Substitutions in a minibinder against bacterial RadC

The target is the bacterial DNA repair protein RadC, possibly just one domain of it: MAAVPAHERPRERLLARGAEALSERELLALVLRNGALGQSALDLAAELLADYGCLAALAAARPEELAVKRGIGDAKAAALVAAFQLGGRVRGGNDNAVLRSAEDVADVARGELAGLRRERLLVLVCDSANRLRRSVVVSEGSIDRSLVPVREILNAVLRHDGRAFALAHNHPSGDPSPSDVDRLATNDIAAAAKVVGLRFLDHIVIAGDRWDRVPN

The starting design is a minibinder of 64 residues: SDALAEFFYLVIASVLGVEDTEEVRRIFRETYAELMASPEFRGLESGRQFRRVRRALKRRLAAQ

The predicted pose of the binder on its target:
Amino acid sequence: MAAVPAHERPRERLLARGAEALSERELLALVLRNGALGQSALDLAAELLADYGCLAALAAARPEELAVKRGIGDAKAAALVAAFQLGGRVRGGNDNAVLRSAEDVADVARGELAGLRRERLLVLVCDSANRLRRSVVVSEGSIDRSLVPVREILNAVLRHDGRAFALAHNHPSGDPSPSDVDRLATNDIAAAAKVVGLRFLDHIVIAGDRWDRVPN
Amino acid sequence: SDALAEFFYLVIASVLGVEDTEEVRRIFRETYAELMASPEFRGLESGRQFRRVRRALKRRLAAQ
Repeated sequence: MAAVPAHERPRERLLARGAEALSERELLALVLRNGALGQSALDLAAELLADYGCLAALAAARPEELAVKRGIGDAKAAALVAAFQLGGRVRGGNDNAVLRSAEDVADVARGELAGLRRERLLVLVCDSANRLRRSVVVSEGSIDRSLVPVREILNAVLRHDGRAFALAHNHPSGDPSPSDVDRLATNDIAAAAKVVGLRFLDHIVIAGDRWDRVPN
Repeated sequence: SDALAEFFYLVIASVLGVEDTEEVRRIFRETYAELMASPEFRGLESGRQFRRVRRALKRRLAAQ
């Protein structure tokens, strides 16, 4: 099998042009390091993407499932799982994202709320420049929003020296449409935030890969 | 204004993690009354008033 020219190999392309220049297939090939069973790392990466349909689905795969695939085994499966875990921790724990839009809020919240089978209310605590400083879980297991914990939300923001914040929760049903209760609660939170000098950014509902903004 | 002061108190007490006792409420009332005596303070937006009250109450409770 003809070798790929050096300047076209994923490692050389990354070093020359940066990681942003590489496809998902090329990035996966770097994680896999080498091929197996007569297939290149690029070929193995292409098969993984095809088998799972998209990178997100591959990232959710269990290590046991990956390890039994042709050419993968325990070492490559561990490398893949570790790479996705590290990426997830960067986004979830210390990504310094600036929340400029509802989409920015949804992108951050999806990592913590997508796929959950129970409702969770998340407070995204931000500084004065809308830079995300931490995520705080305020409520779990309740679908009834009539008792929105306004003081608990404000406490979470103020205790972490926040100046702005966003809210997100999930609908396990898969329907991201805000309820009337969500709208009323959002109005109360926005009003209370203003009274104590905090900037309320948005309230987002996550339902799997879908999301919607709670109008206020 | 009585409603605003009560709201400030409840939020600040929660943030500082102090028990809602008559002694803490008395200290809060004294703190708030002292600040409200200032025309400069009365002219502030509620958010700025809140931050001033929180800082002042924290100092007084630490001095107990």

The site on the target is mostly helical. One stretch carries Arg151, Leu154, Asn155, Leu158 and Arg159, and another carries Ala192, Lys194, Val195 and Val196. Gly162, Gly197 and Leu198 lie in loops, and Arg163 is in a strand. The site thus mixes nonpolar side chains with polar and positively charged ones, and the binder meets it with its first and fourth helices.

All structures and effects on binding here are presumably sensible estimates from a structure prediction model, and none has been measured. Each step changes the parent, meaning the best design so far, and is judged against it.

Step 1. What happens with V15T, in the binder's first helix?

Result: it is predicted to be very harmful. The binder's Val15 rests against the target's Leu158, and its backbone hydrogen bonds to Arg159. Thr15 touches Leu158 and Asn155 but lacks that bond, and the neighbouring binder residue Ser14 loses its backbone hydrogen bond to Asn155. Threonine has nearly the shape of valine, with a hydroxyl in place of a methyl, so the cost may come from a polar group that finds no partner in this pose.

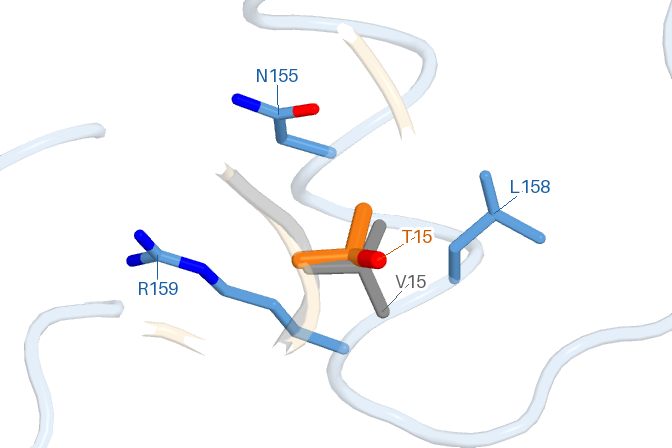
V15T near Asn155, Leu158 and Arg159, with the old binder laid onto the new pose; the old side chain is gray, the new one orange and the target's residues blue. The close-ups each come from a single predicted structure, whose polar contacts are dashed; the discussion ignores those that don't recur across predictions.

Step 2. How does V15I fare at the same position?

Result: the design is predicted to bind much worse. Ile15 keeps the contact with Leu158 and the backbone bond to Arg159, and its side chain also reaches Asn155 and Arg159. Again the binder's Ser14 loses its backbone bond to Asn155. The extra carbon may crowd this spot, and touching more of the target evidently does not guarantee a better prediction.

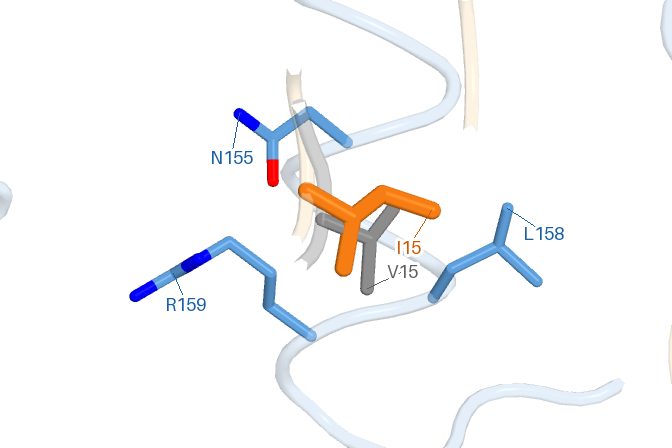
V15I with the target's Asn155, Leu158 and Arg159.

Step 3. What does V11I do, one turn earlier in that helix?

Result: it is predicted to be helpful. The binder's Val11 only grazes the target's Arg151, Leu154 and Leu158, whereas Ile11 sits firmly against Arg151 and Leu154. The binder's Val15 also comes into contact with Asn155. The longer side chain probably fills a gap beside the leucine and the arginine, whose stem offers nonpolar surface despite its charged tip. V11I is carried forward in the new parent.

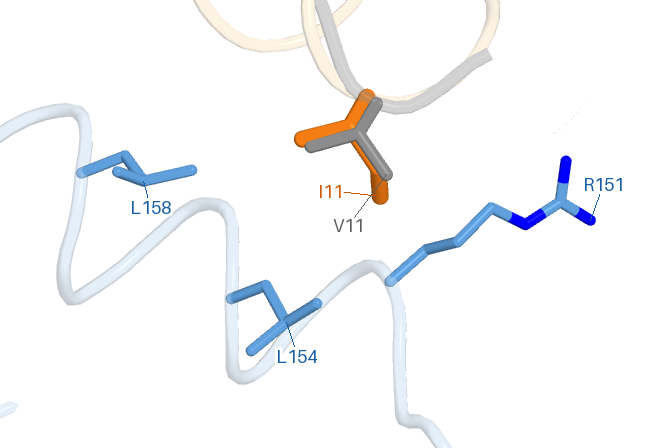
V11I with the target's Arg151, Leu154 and Leu158.

Step 4. With Ile11 in place, what is the effect of V15T?

Result: the prediction is for worse binding. Thr15 lies against the target's Asn155 and Leu158, just as Val15 does in the parent, and the backbone bond from the binder's Ser14 to Asn155 disappears. As in step 1, the hydroxyl makes no hydrogen bond to the target that might repay the cost of shielding it from water.

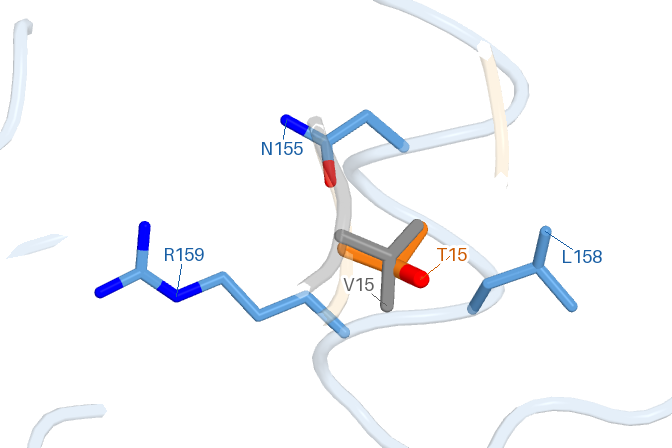
V15T in the Ile11 design, with the target's Asn155, Leu158 and Arg159.

Step 5. What comes of L4K, near the start of the first helix?

Result: this substitution is predicted to be harmful. The binder's Leu4 has only a glancing contact with the target's Val195. Lys4 lies closer against it, and the binder's Phe8 now touches it too, but Ser14 loses its backbone bond to Asn155. These changes suggest a small shift of the helix, and a charged side chain may be a poor neighbour for a nonpolar valine.

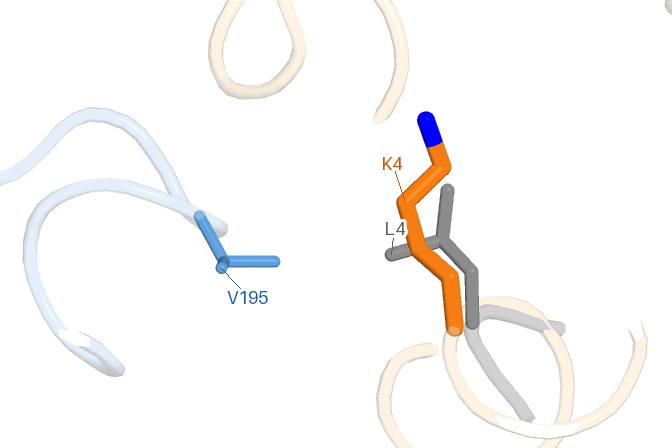
L4K with the target's Val195.

Step 6. How does the design respond to F50L, in its fourth helix?

Result: binding is predicted to be far worse. In the parent, the ring of Phe50 lies against the target's Leu158 and Val196, bridging the two helical stretches of the site. With Leu50 the model cannot place the binder reliably, so there are no new contacts to read. Leucine is also nonpolar, which suggests that the size and flat shape of the ring matter.

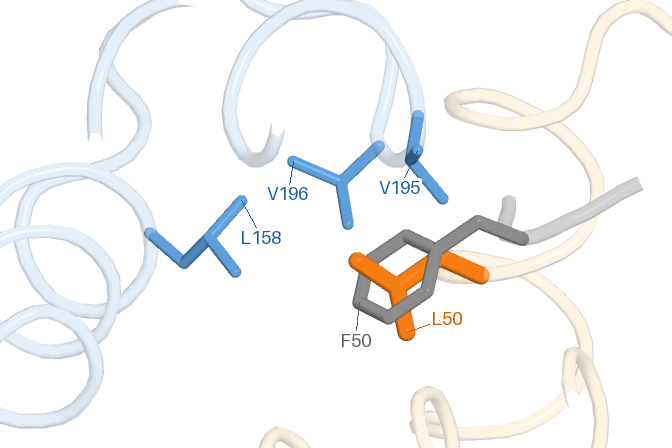
F50L with the target's Leu158, Val195 and Val196.

Step 7. What about V15Q, back in the first helix?

Result: it is predicted to be strongly harmful. The parent's Val15 fits against the target's Asn155 and Leu158, while the Gln15 design has no dependable position on the target. Glutamine is longer and more flexible than valine. Taken with the isoleucine result, this hints that there is room here only for a compact side chain.

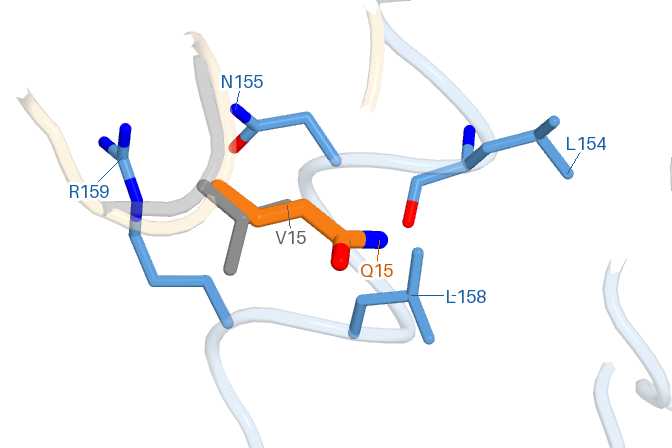
V15Q near the target's Leu154, Asn155, Leu158 and Arg159, with the variant laid onto the earlier design's pose.

Step 8. What follows from S46V, in the fourth helix?

Result: the variant is predicted to bind much worse. The binder's Ser46 touches the target's Val195 and hydrogen bonds to its backbone, as does the backbone of the adjacent binder residue Gly47. With Val46 the binder's placement becomes uncertain. Valine has no hydroxyl to make serine's bond, and its branched side chain may also obstruct this close approach of the two backbones.

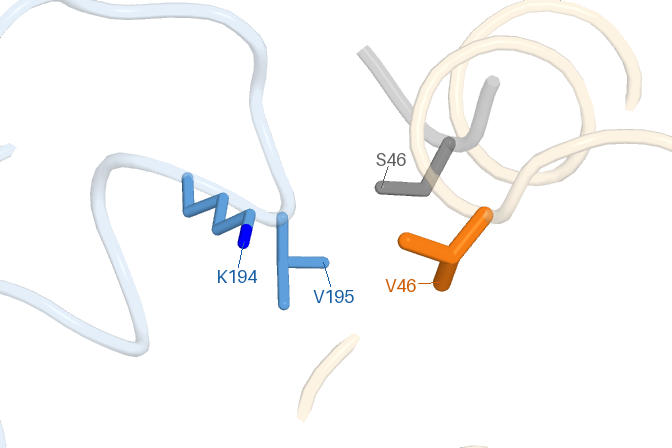
S46V with the target's Lys194 and Val195.

Step 9. What is the outcome of F50Q, one turn further along?

Result: it is predicted to be very harmful. Where Phe50 covers the target's Leu158 and Val196, Gln50 leaves the model without a trustworthy arrangement of the complex. A flexible chain ending in a polar amide is presumably a poor replacement for a rigid ring on this nonpolar patch.

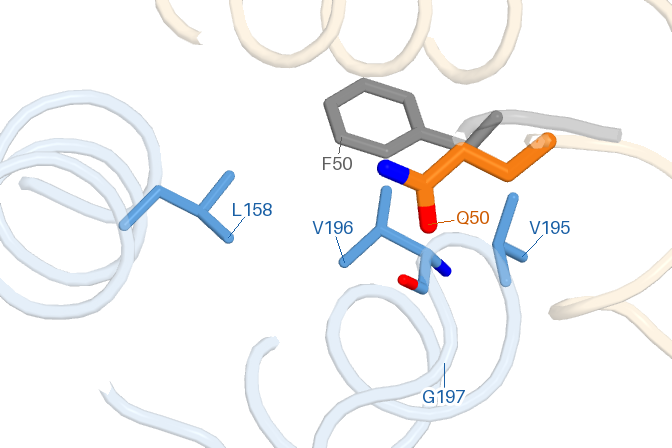
F50Q with the target's Leu158, Val195, Val196 and Gly197.

Step 10. How does L4A compare with the parent?

Result: it is predicted to bind worse. The light touch of the binder's Leu4 on the target's Val195 is gone, and Ala4 makes no consistent contact with the target. So small a change in contacts explains little. Since lysine also fares worse, leucine may supply useful nonpolar cover at the rim or support the binder's own fold.

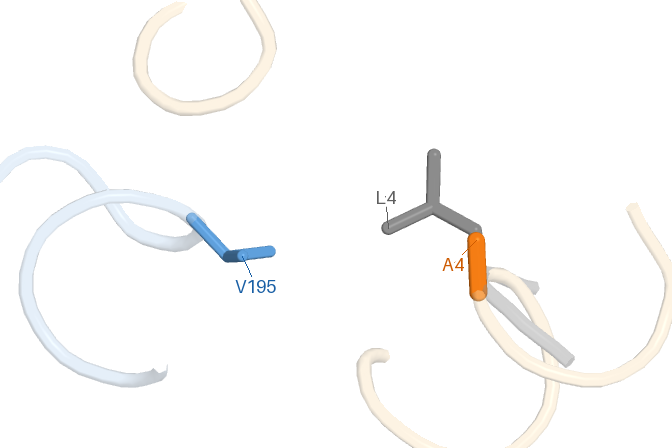
L4A with the target's Val195.

Step 11. What happens with R54W, in the fourth helix?

Result: the substitution is predicted to be helpful. In this parent, Arg54 only brushes the target's Leu158, while Trp54 rests against it. The design comes out ahead even though the binder's Ser14 loses a backbone hydrogen bond to Arg159. The broad indole ring probably covers the leucine better, and removing a positive charge near an arginine-rich site may also help. The parent now carries V11I and R54W.

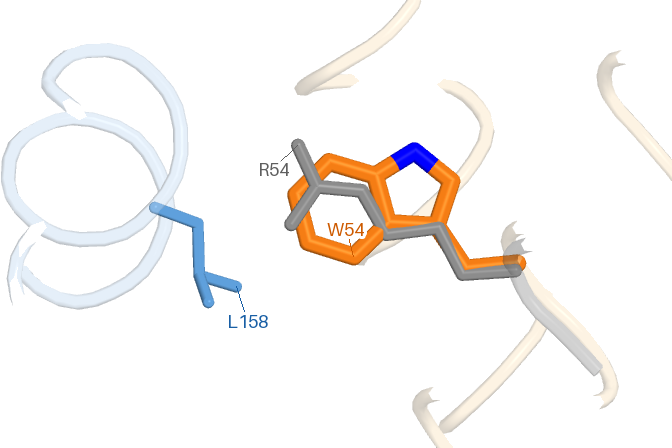
R54W with the target's Leu158.

Step 12. What does F50M do in this parent?

Result: the design is predicted to bind far worse. Met50 reaches the same target residues as Phe50, namely Leu158 and Val196. Elsewhere in the binder, Phe7 loses contact with Leu154, and Ser14 gains contact with Arg151. Flexible methionine may fill the space less snugly than the ring and let the first helix shift.

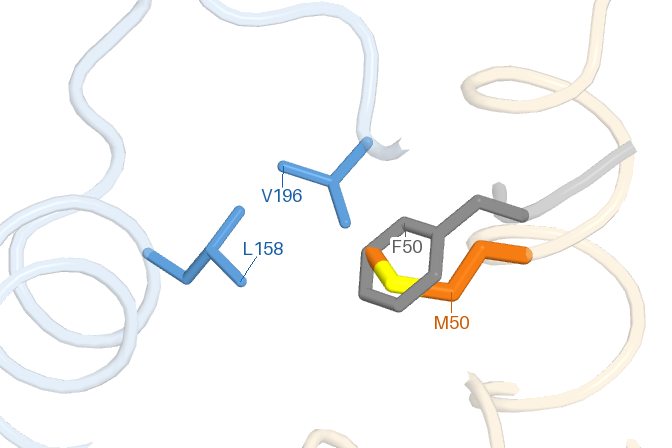
F50M with the target's Leu158 and Val196.

Step 13. What is the effect of L10A, in the first helix?

Result: it is predicted to be harmless, with about the same binding as the parent. Both Leu10 and Ala10 touch the target's Arg151, so the outer part of the leucine seems to add little. With no clear gain, the parent keeps Leu10.

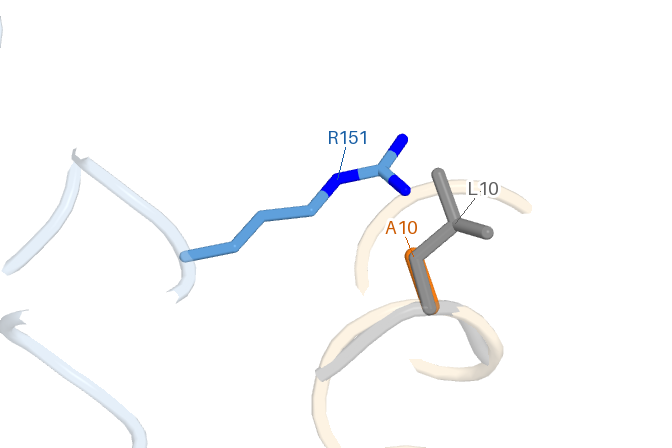
L10A with the target's Arg151.

Step 14. How does F50Y fare?

Result: it is predicted to be highly harmful. Tyr50 still lies against the target's Leu158 and Val196, but the binder's Trp54 loses its contact with Leu158. Tyrosine differs from phenylalanine only by a hydroxyl, which may be too bulky or too polar for this spot. With the leucine, glutamine and methionine results, this points to a space closely matched to phenylalanine.

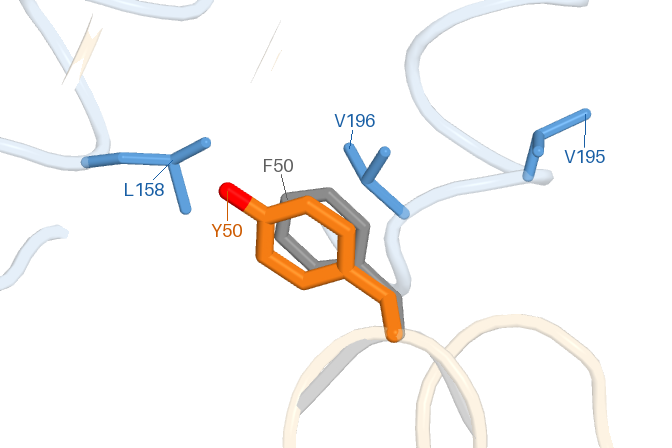
F50Y near the target's Leu158, Val195 and Val196, with the old binder laid onto the new pose.

Step 15. What happens when F7Y and L10Y, in the first helix, are combined with R51V, in the fourth?

Result: together they are predicted to make binding much worse. In the parent, Phe7 nestles among the target's Leu154, Ala192, Val195 and Val196, Leu10 touches Arg151, and Arg51 sits near the like charge of Arg163. The variant cannot be positioned with any certainty. A hydroxyl in the nonpolar surroundings of Phe7 is a plausible cause, but no substitution here is tested alone, and any benefit from removing the charge at position 51 is hidden.

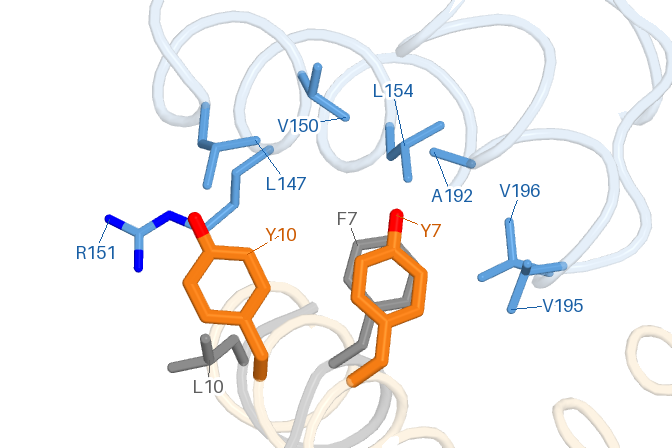
F7Y and L10Y with the target's Leu147, Val150, Arg151, Leu154, Ala192, Val195 and Val196.

Step 16. What comes of making E6R, A13T and V15T together in the first helix?

Result: this design is predicted to bind better. Binder positions 6 and 13 make no lasting contact with the target before or after. Val15 rests against the target's Asn155 and Leu158, whereas Thr15 hydrogen bonds to Asn155, touches Leu158 and Arg159, and forms a backbone bond to Arg159. The binder's Ser14 trades its backbone bond to Asn155 for one to Arg159 and gains contact with Arg151.

Unlike in steps 1 and 4, the threonine has a polar partner, which may explain the difference. The credit cannot go to V15T alone, however, because two other substitutions come with it and the parent now also has Trp54. All three are carried forward.

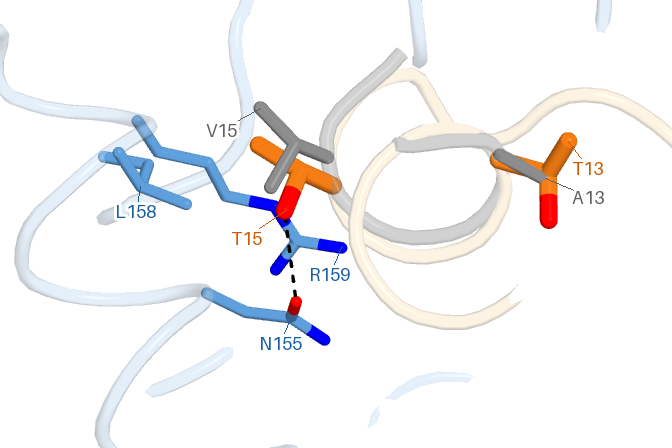
V15T and A13T with the target's Asn155, Leu158 and Arg159, the old binder laid onto the new pose.

Step 17. What does A33R do, in the binder's second helix?

Result: it is predicted to be harmless, leaving binding roughly unchanged. Neither Ala33 nor Arg33 has a stable contact with the target, so the added charge probably lies too far from the interface to matter. The parent keeps Ala33.

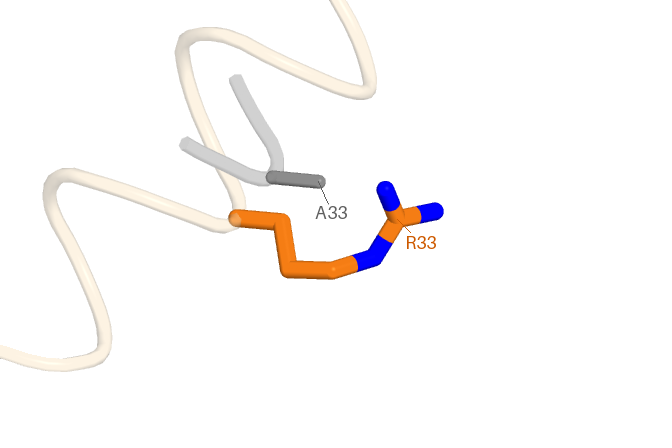
A33R, with no target residue close enough to be drawn.

The best design overall comes from step 16 and carries E6R, V11I, A13T, V15T and R54W. It is predicted to bind far better than the starting design, and its interface is modelled with confidence.

Its sequence is: SDALARFFYLIITSTLGVEDTEEVRRIFRETYAELMASPEFRGLESGRQFRRVWRALKRRLAAQ

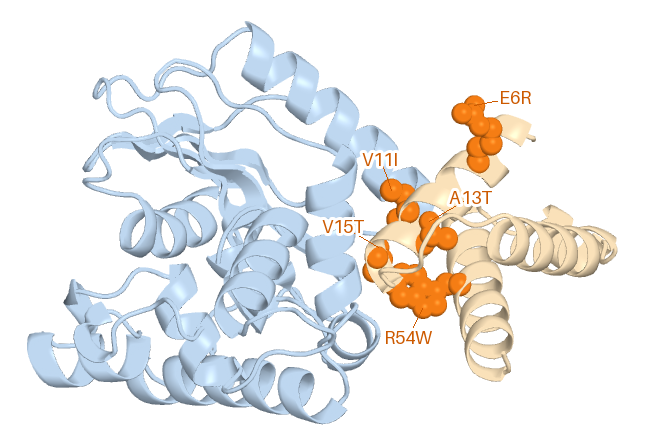
The whole final complex, with the target pale blue, the binder pale orange and the side chains that differ from the start shown as orange spheres.

What does this target want from a binder? The predictions favor well-fitted nonpolar side chains over its Leu154, Leu158, Val195 and Val196. At binder position 50 they favor phenylalanine, and leucine, glutamine, methionine and tyrosine are all to be avoided. They prefer isoleucine to valine at position 11, against Arg151 and Leu154, and tryptophan to arginine at position 54, against Leu158. Phe7 occupies a nonpolar hollow in the best design, though its role is never tested alone, and Leu4 is preferred to lysine or alanine.

Around this core, the predictions favor small residues that make hydrogen bonds. The binder's Ser46 and Gly47 hold the backbone of the target's Val195, and valine at position 46 is strongly disfavored. The binder's Ser14 and Thr15 engage Asn155 and Arg159. Position 15 appears to need a compact side chain, so isoleucine and glutamine are best avoided, and threonine is favored only in the combination where it bonds to Asn155. Binder position 10 tolerates alanine and position 33 tolerates arginine, while the effect of the like charges on the binder's Arg51 and the target's Arg163 remains unsettled.